# Side-chain changes in a minibinder for an ImpA N-terminal domain-containing protein

The surface this binder covers is a mostly helical, largely nonpolar patch on an ImpA N-terminal domain-containing protein from Gammaproteobacteria. Leucines, alanines, threonines and a phenylalanine make up much of it, with a few charged side chains alongside. The 76-residue minibinder lays its first and third helices across the patch.

Target sequence: MNSNVLTQTIVTGSDPRGLPEFSAIREEINKASHPSQPELNWKLVASLALAIFKANGVDLHTATYYTLARTRTQGLAGFCEGAELLAAMVSHD

Starting binder: MRMLVNIAIRWLKVAYGALYRPAKRKGDKRLMRLIIRLYKGQVKELRKLKKEGDAKGADEHAIQIAEDHIDVWNQL

Here is the predicted structure of the unmutated complex.
């Protein structure tokens, strides 16, 4: 059980907006607004989010991108996996 | 599928609550109203899809929920 990484509160994750991994997530998501862009690399988005969690702690903004990536690949089951991450973050325990 | 929908509804309360607090701190009443509207509408749709047993519809709606949540984040 990965409770130590995934169960840390939102207070332990710092603001991710200065991280290059966060910028890479935003760039990938932003491709969807271009008319000629191909399907997004959701596996990359999930990997970047996990890298942020390991280096920076778990913040709600990155957790939402992780949830979207998992939902796109796994549907409702992936969404619920992201929900368990968020619940662990707010419960502290 | 019913257990997953119940978990998703619980997620919505936690996640939109966490977005509502910063929106309220900023005094952004339009965003506060949007958060409430999205929460209520998304719960209603998940309950409908659960009642109908529409697992594919629930998967598709979960994608839309995650996208809507990111959109709220971008307005904070």
């Amino acid at each position: 059980m990965n409770s130590n990484v995934l169960t840390q509160t939102i207070v332990t994750g710092s603001d991710p907006r200065g991280l290059p991994e966060f910028s890479a997530i935003r760039e990938e998501i932003n491709k969807a607004s271009h008319p000629s862009q191909p399907e997004l690399n959701w596996k990359l988005v999930a990997s970047l989010a996990l890298a942020i969690f390991k280096a920076n702690g778990v913040d709600l903004h990155t957790a939402t991108y992780y949830t979207l990536a998992r939902t796109r690949t796994q549907g409702l089951a992936g969404f619920c996996e992201g929900a368990e991450l968020l619940a662990a973050m707010v419960s502290h325990d | 599928m019913r257990m997953l929908v119940n978990i998703a509804i619980r997620w919505l309360k936690v996640a939109y609550g966490a977005l509502y607090r910063p929106a309220k701190r900023k005094g952004d009443k339009r965003l506060m109203r949007l958060i409430i509207r999205l929460y209520k509408g998304q719960v209603k749709e998940l309950r409908k899809l659960k009642k109908e047993g529409d697992a594919k519809g629930a998967d598709e709606h979960a994608i839309q929920i995650a996208e809507d949540h990111i959109d709220v984040w971008n307005q904070l």

Binder helix 1 meets the target between L76 and V90, while helix 3 covers residues from L60 to F79. All structures and binding effects here are computed, and none is measured. Each mutant is built on and compared with the template, meaning the best design so far.

## 1. H69N

The complex with the binder bearing H69N is predicted to be far looser than with the starting template. Binder H69, on helix 3, rests against target T64 and forms a hydrogen bond with it. The mutant cannot be placed reliably on the target, so its contacts are unknown. Asparagine may be too small and polar to fill this site. The template is unchanged.

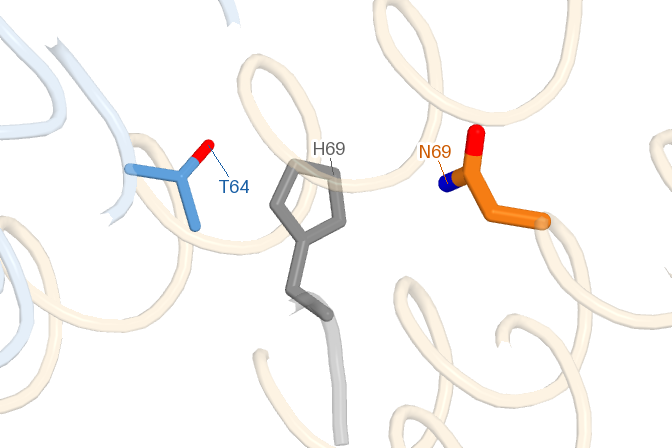
H69N laid onto the template's pose, with the old side chain in gray, the new one in orange and target T64 in blue. In every panel, a dashed line is a polar contact in that particular model; the text counts only contacts that most of the models share.

## 2. W73V

The W73V mutant is predicted to bind more tightly than the template. Binder W73, near the end of helix 3, touches target L60 and H61. Valine keeps both and adds T64, which suggests that a compact, branched side chain sits better against this helix than the broad indole ring. W73V is carried forward.

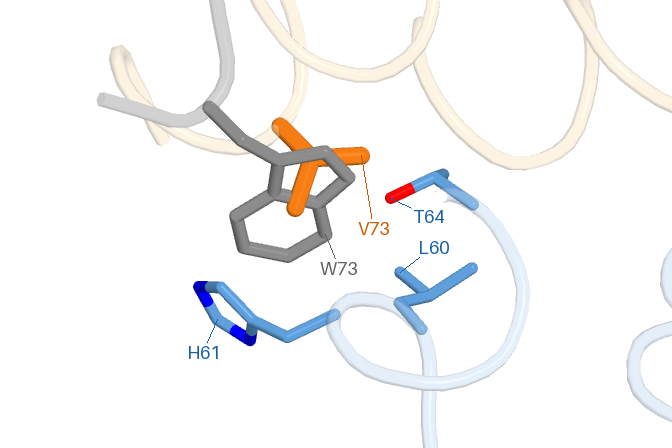
W73V beside target L60, H61 and T64.

## 3. I70T

When I70T is introduced, computed binding declines. On helix 3, binder I70 spans target T64, Y65 and L68, whereas threonine reaches only T64 and Y65. Binder A66 also loses target T67, and binder E67 stops packing against L68. The shorter, more polar side chain probably covers the leucine poorly. The template keeps I70.

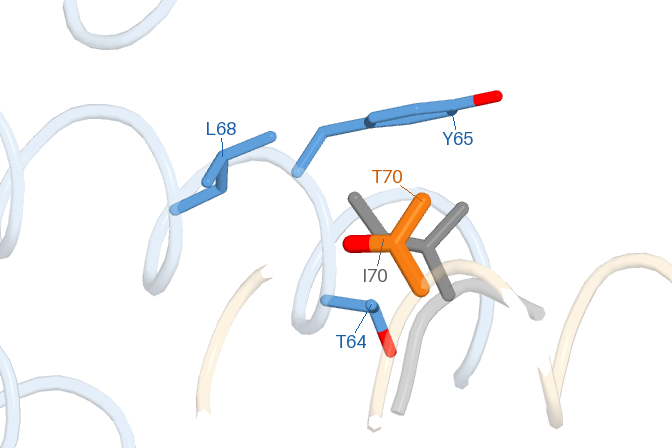
I70T with target T64, Y65 and L68.

## 4. V73H

With V73H introduced, the predicted affinity falls sharply. Histidine retains target L60 and H61 but gives up valine's contact with T64. Binder A18, A66 and E67 also lose their packing against target V90, T67 and L68, respectively. Like tryptophan, histidine presents a flat ring that misses T64, and its polarity may add a further cost. V73 stays.

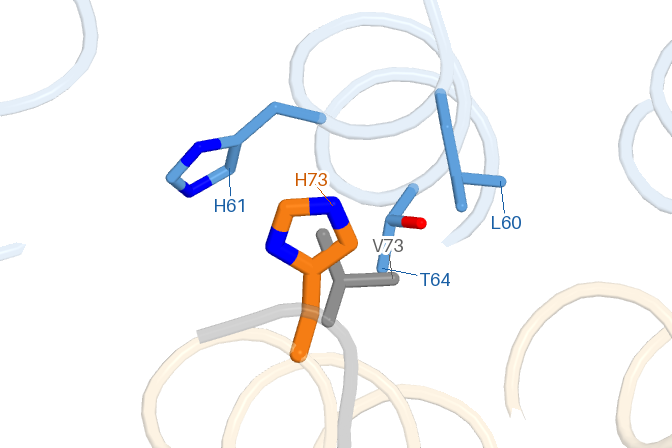
V73H next to target L60, H61 and T64.

## 5. L12V and R21E

The calculations indicate that L12V and R21E together disfavor complex formation. Both lie on binder helix 1. Position 12 touches target F79 as either leucine or valine. Binder R21 only grazes target V90 and D93, and glutamate there has no lasting contact, while binder A8 gains target L76. Valine may cover F79 less fully, or glutamate may be repelled by D93, but the pair cannot be separated. Neither is kept.

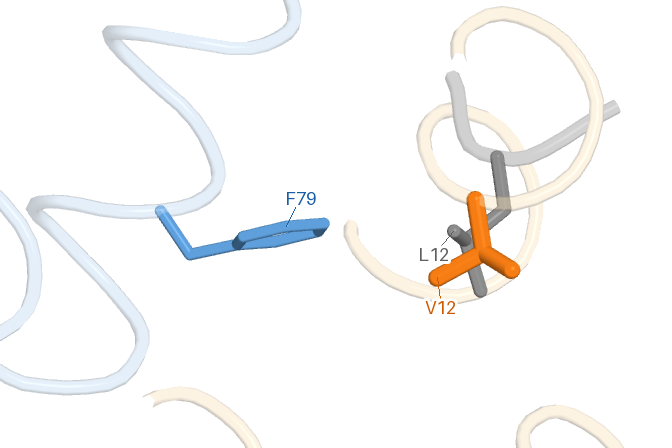
L12V beside target F79.

## 6. A55S and I70F

Should A55S and I70F be adopted, the target is expected to be held more weakly. Binder position 55, on helix 3, makes no persistent target contact in either form. Phenylalanine at 70 keeps target T64 and Y65 but misses L68, and binder E67 loses its packing there too. The resemblance to I70T points to position 70, where shape may matter as well as hydrophobicity, although A55S could contribute. Both are dropped.

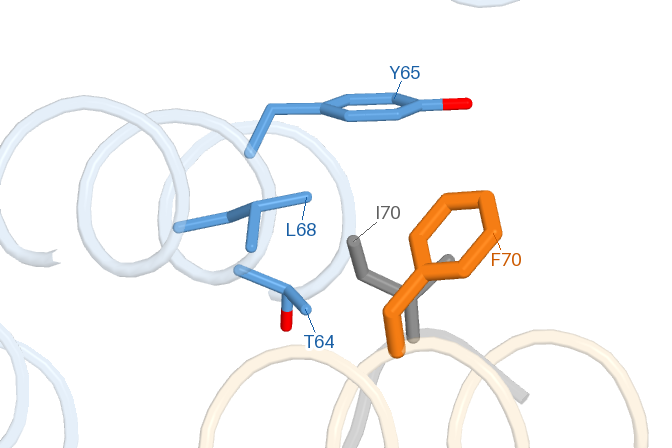
I70F with target T64, Y65 and L68.

## 7. I63V

The modelled complex bearing I63V is likely about as tight as the template's. Valine preserves this helix 3 position's contacts with target T71 and R72, and binder H69 picks up packing against target T64. Isoleucine's extra methyl group appears to add little here. With no clear gain, the template retains I63.

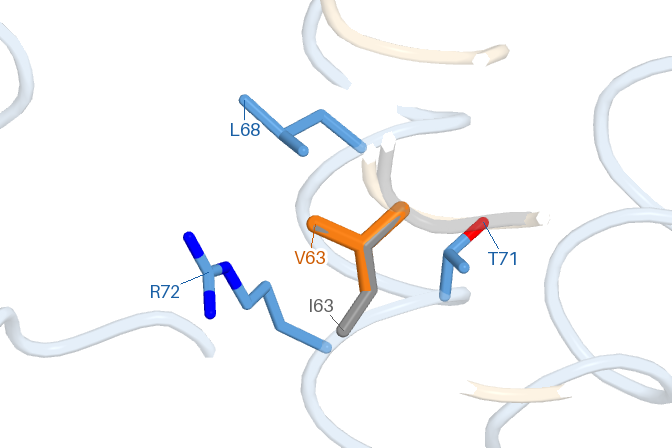
I63V among target L68, T71 and R72.

## 8. L12I and I65Y

The mutant with L12I and I65Y is predicted to bind far less tightly than the template. Binder positions 12 and 65 approach target F79 from helices 1 and 3, and both still touch it after mutation. Binder A66 loses target T67, but the contacts hardly explain so large a drop. Tyrosine's bulk or isoleucine's different branching could disturb the fit around F79. Neither mutation is retained.

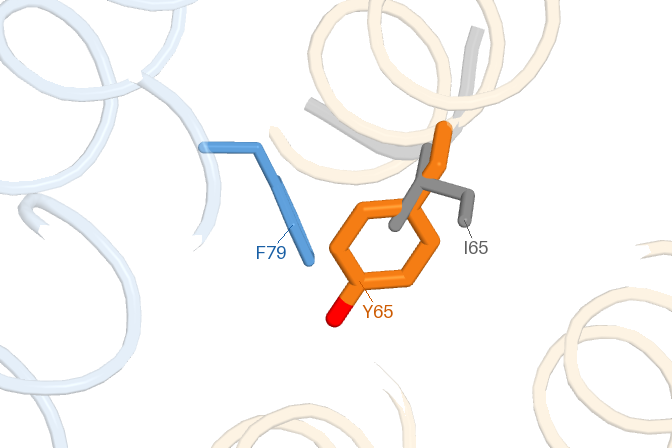
I65Y next to target F79.

## 9. I65E and V73E

When I65E and V73E enter the template, predicted binding declines steeply. Binder I65 normally lies against target F79, and V73 against target L60, H61 and T64. No dependable bound arrangement emerges for the mutant. Burying carboxylates in place of nonpolar side chains is probably costly, though either mutation could dominate. The template stands.

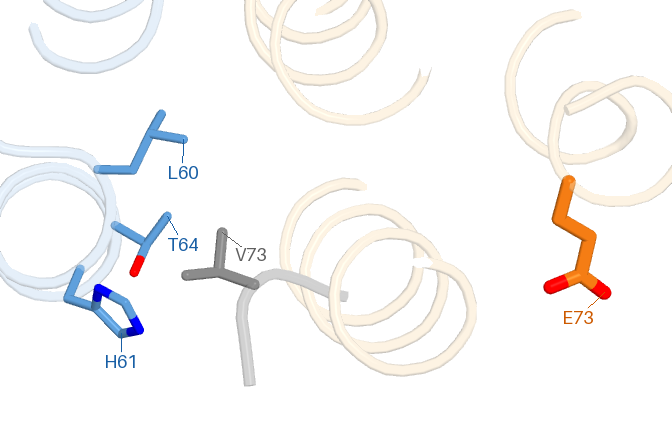
V73E laid onto the template's pose, with target L60, H61 and T64.

## 10. L4E

With L4E introduced, the computed affinity holds roughly steady. Binder L4, near the start of helix 1, touches target L76 and A77, and glutamate keeps only L76. Its methylene groups may supply enough packing while its charge stays in water. L4E is not carried forward.

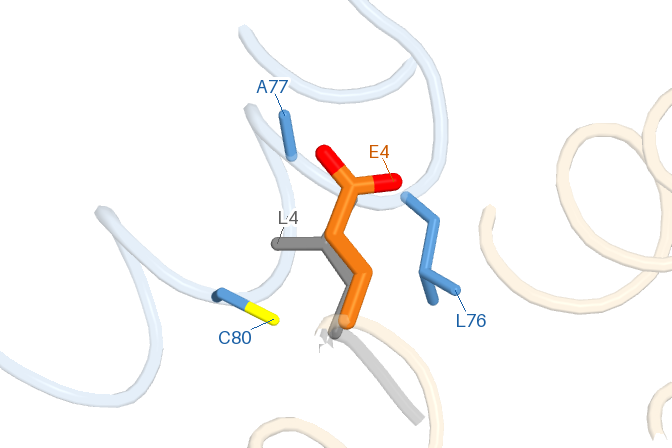
L4E near target L76, A77 and C80.

## 11. I70S

The calculations indicate that I70S works against complex formation. Serine only brushes target T64 and Y65 and loses the L68 contact that isoleucine makes. Binder A66 and E67 again lose their packing against target T67 and L68. A new hydrogen bond from binder N74 to target Y65 apparently fails to compensate. Threonine, phenylalanine and serine all miss L68, suggesting that this contact is central to isoleucine's advantage. I70 remains.

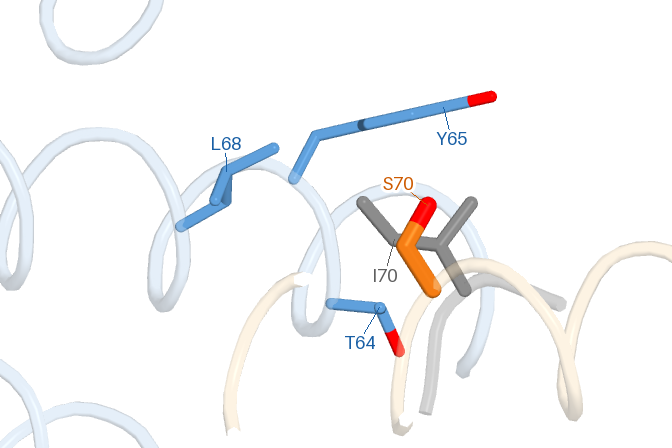
I70S beside target T64, Y65 and L68.

## 12. L4Y

Should L4Y be adopted, the target is expected to be held about equally tightly. Tyrosine keeps leucine's contacts with target L76 and A77 and adds C80, while binder L19 loses target L60. Together with L4E, this suggests that position 4 accepts widely different chemistry. The template keeps leucine.

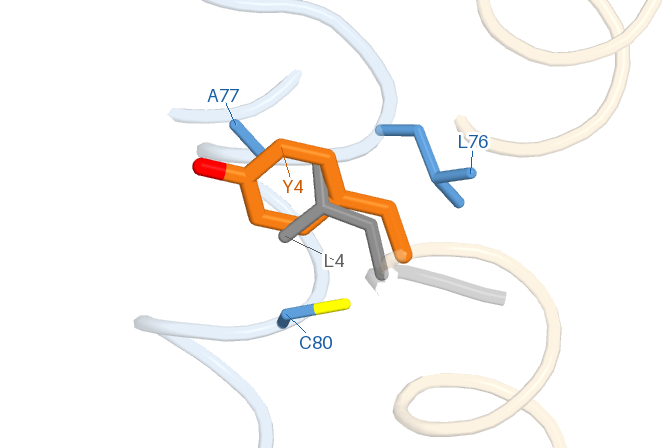
L4Y with target L76, A77 and C80.

## 13. I7F

The complex with the binder bearing I7F is predicted to be about as stable as with the template. Isoleucine and phenylalanine at this helix 1 position both lean on target C80. There seems to be room for the ring, but it finds no new partner. I7F is left out.

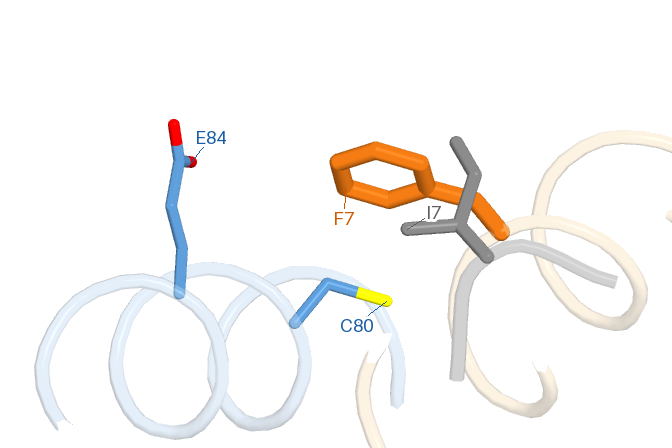
I7F near target C80 and E84.

## 14. W11N and H69L

The mutant with W11N and H69L is computed to bind more tightly than the template. On helix 1, binder W11 covers target A83, E84 and A87. Asparagine keeps A83 and E84, loses A87 and forms a hydrogen bond to the backbone of target C80. In this template binder H69 touches target F79, as does the leucine replacing it.

Leucine may be the better nonpolar partner for that ring, which would fit the poor result of H69N. Neither mutation is tested alone, however, so the gain belongs to the pair. Both join the template.

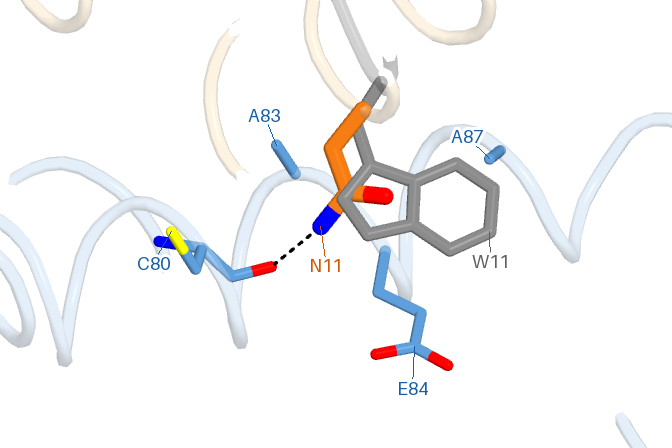
W11N with target C80, A83, E84 and A87.

## 15. N11Q and A66L

When N11Q and A66L are introduced, modelled binding declines greatly. Glutamine at binder position 11 reproduces asparagine's contacts, including the backbone hydrogen bond. On helix 3, leucine at 66 keeps target T67 and L68 and adds T64 and F79, while binder V5 and A8 gain target L76.

However, binder A62, I63 and E67 lose their packing against target F79, T71 and L68, respectively. Leucine may gain its own contacts by wedging its neighbors away from the target, although a cost from N11Q cannot be excluded. Both are discarded.

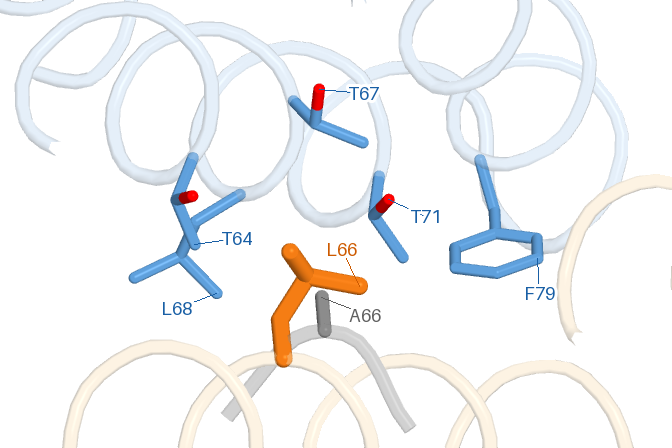
A66L among target T64, T67, L68, T71 and F79.

## 16. A15I

With A15I introduced, the predicted affinity rises. Binder A15, on helix 1, scarcely reaches target L86, whereas isoleucine settles against A83, L86 and A87. Binder I7, N11 and A66 gain target E84, A87 and F79, respectively, although N11 loses its hydrogen bond to target C80. The larger side chain probably fills a nonpolar gap, outweighing the lost bond. A15I is kept.

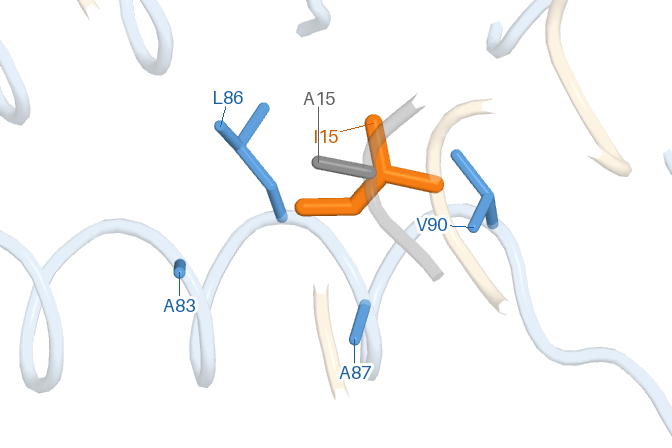
A15I beside target A83, L86, A87 and V90.

## The final design

The best design overall is mutant 16, which carries W11N, A15I, H69L and W73V. It is predicted to bind far better than the starting binder, and its interface is modelled with confidence.

Final binder: MRMLVNIAIRNLKVIYGALYRPAKRKGDKRLMRLIIRLYKGQVKELRKLKKEGDAKGADEHAIQIAEDLIDVVNQL

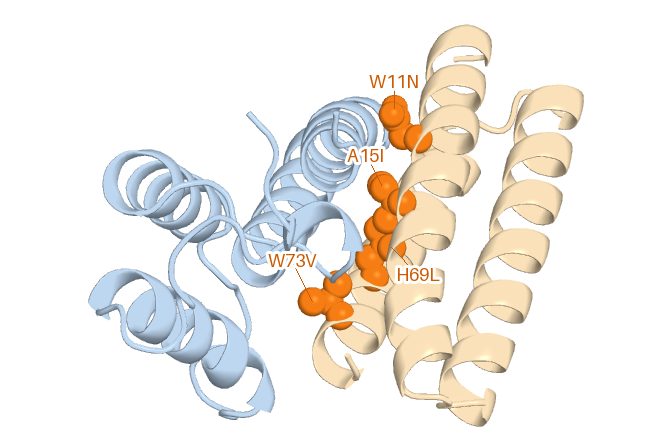
The whole final complex, with the target in pale blue, the binder in pale orange and the side chains that differ from the start as orange spheres.

## What this target wants from a binder

The predictions favor aliphatic side chains sized to each site. On binder helix 3, that means isoleucine at 70 across target T64, Y65 and L68, and valine at 73 against target L60, H61 and T64. On helix 1, it means isoleucine at 15 against target A83, L86 and A87.

Target F79 is surrounded by binder A8, L12, A62, I65, A66 and L69. The calculations favor this nonpolar cluster, along with asparagine at binder position 11, though most of that evidence comes from paired mutations. Binder D59 forms a hydrogen bond to the backbone of target L76, and binder E67 a salt bridge with target R72, but neither is tested by mutation.

Binder positions 4, 7 and 63 tolerate the replacements tried. The predictions argue against rings at 73, small polar residues at 70 and asparagine at 69. Less directly, the paired mutants caution against extra bulk at 65, 66 or 70, acidic residues at 21, 65 or 73, and beta-branched residues at 12.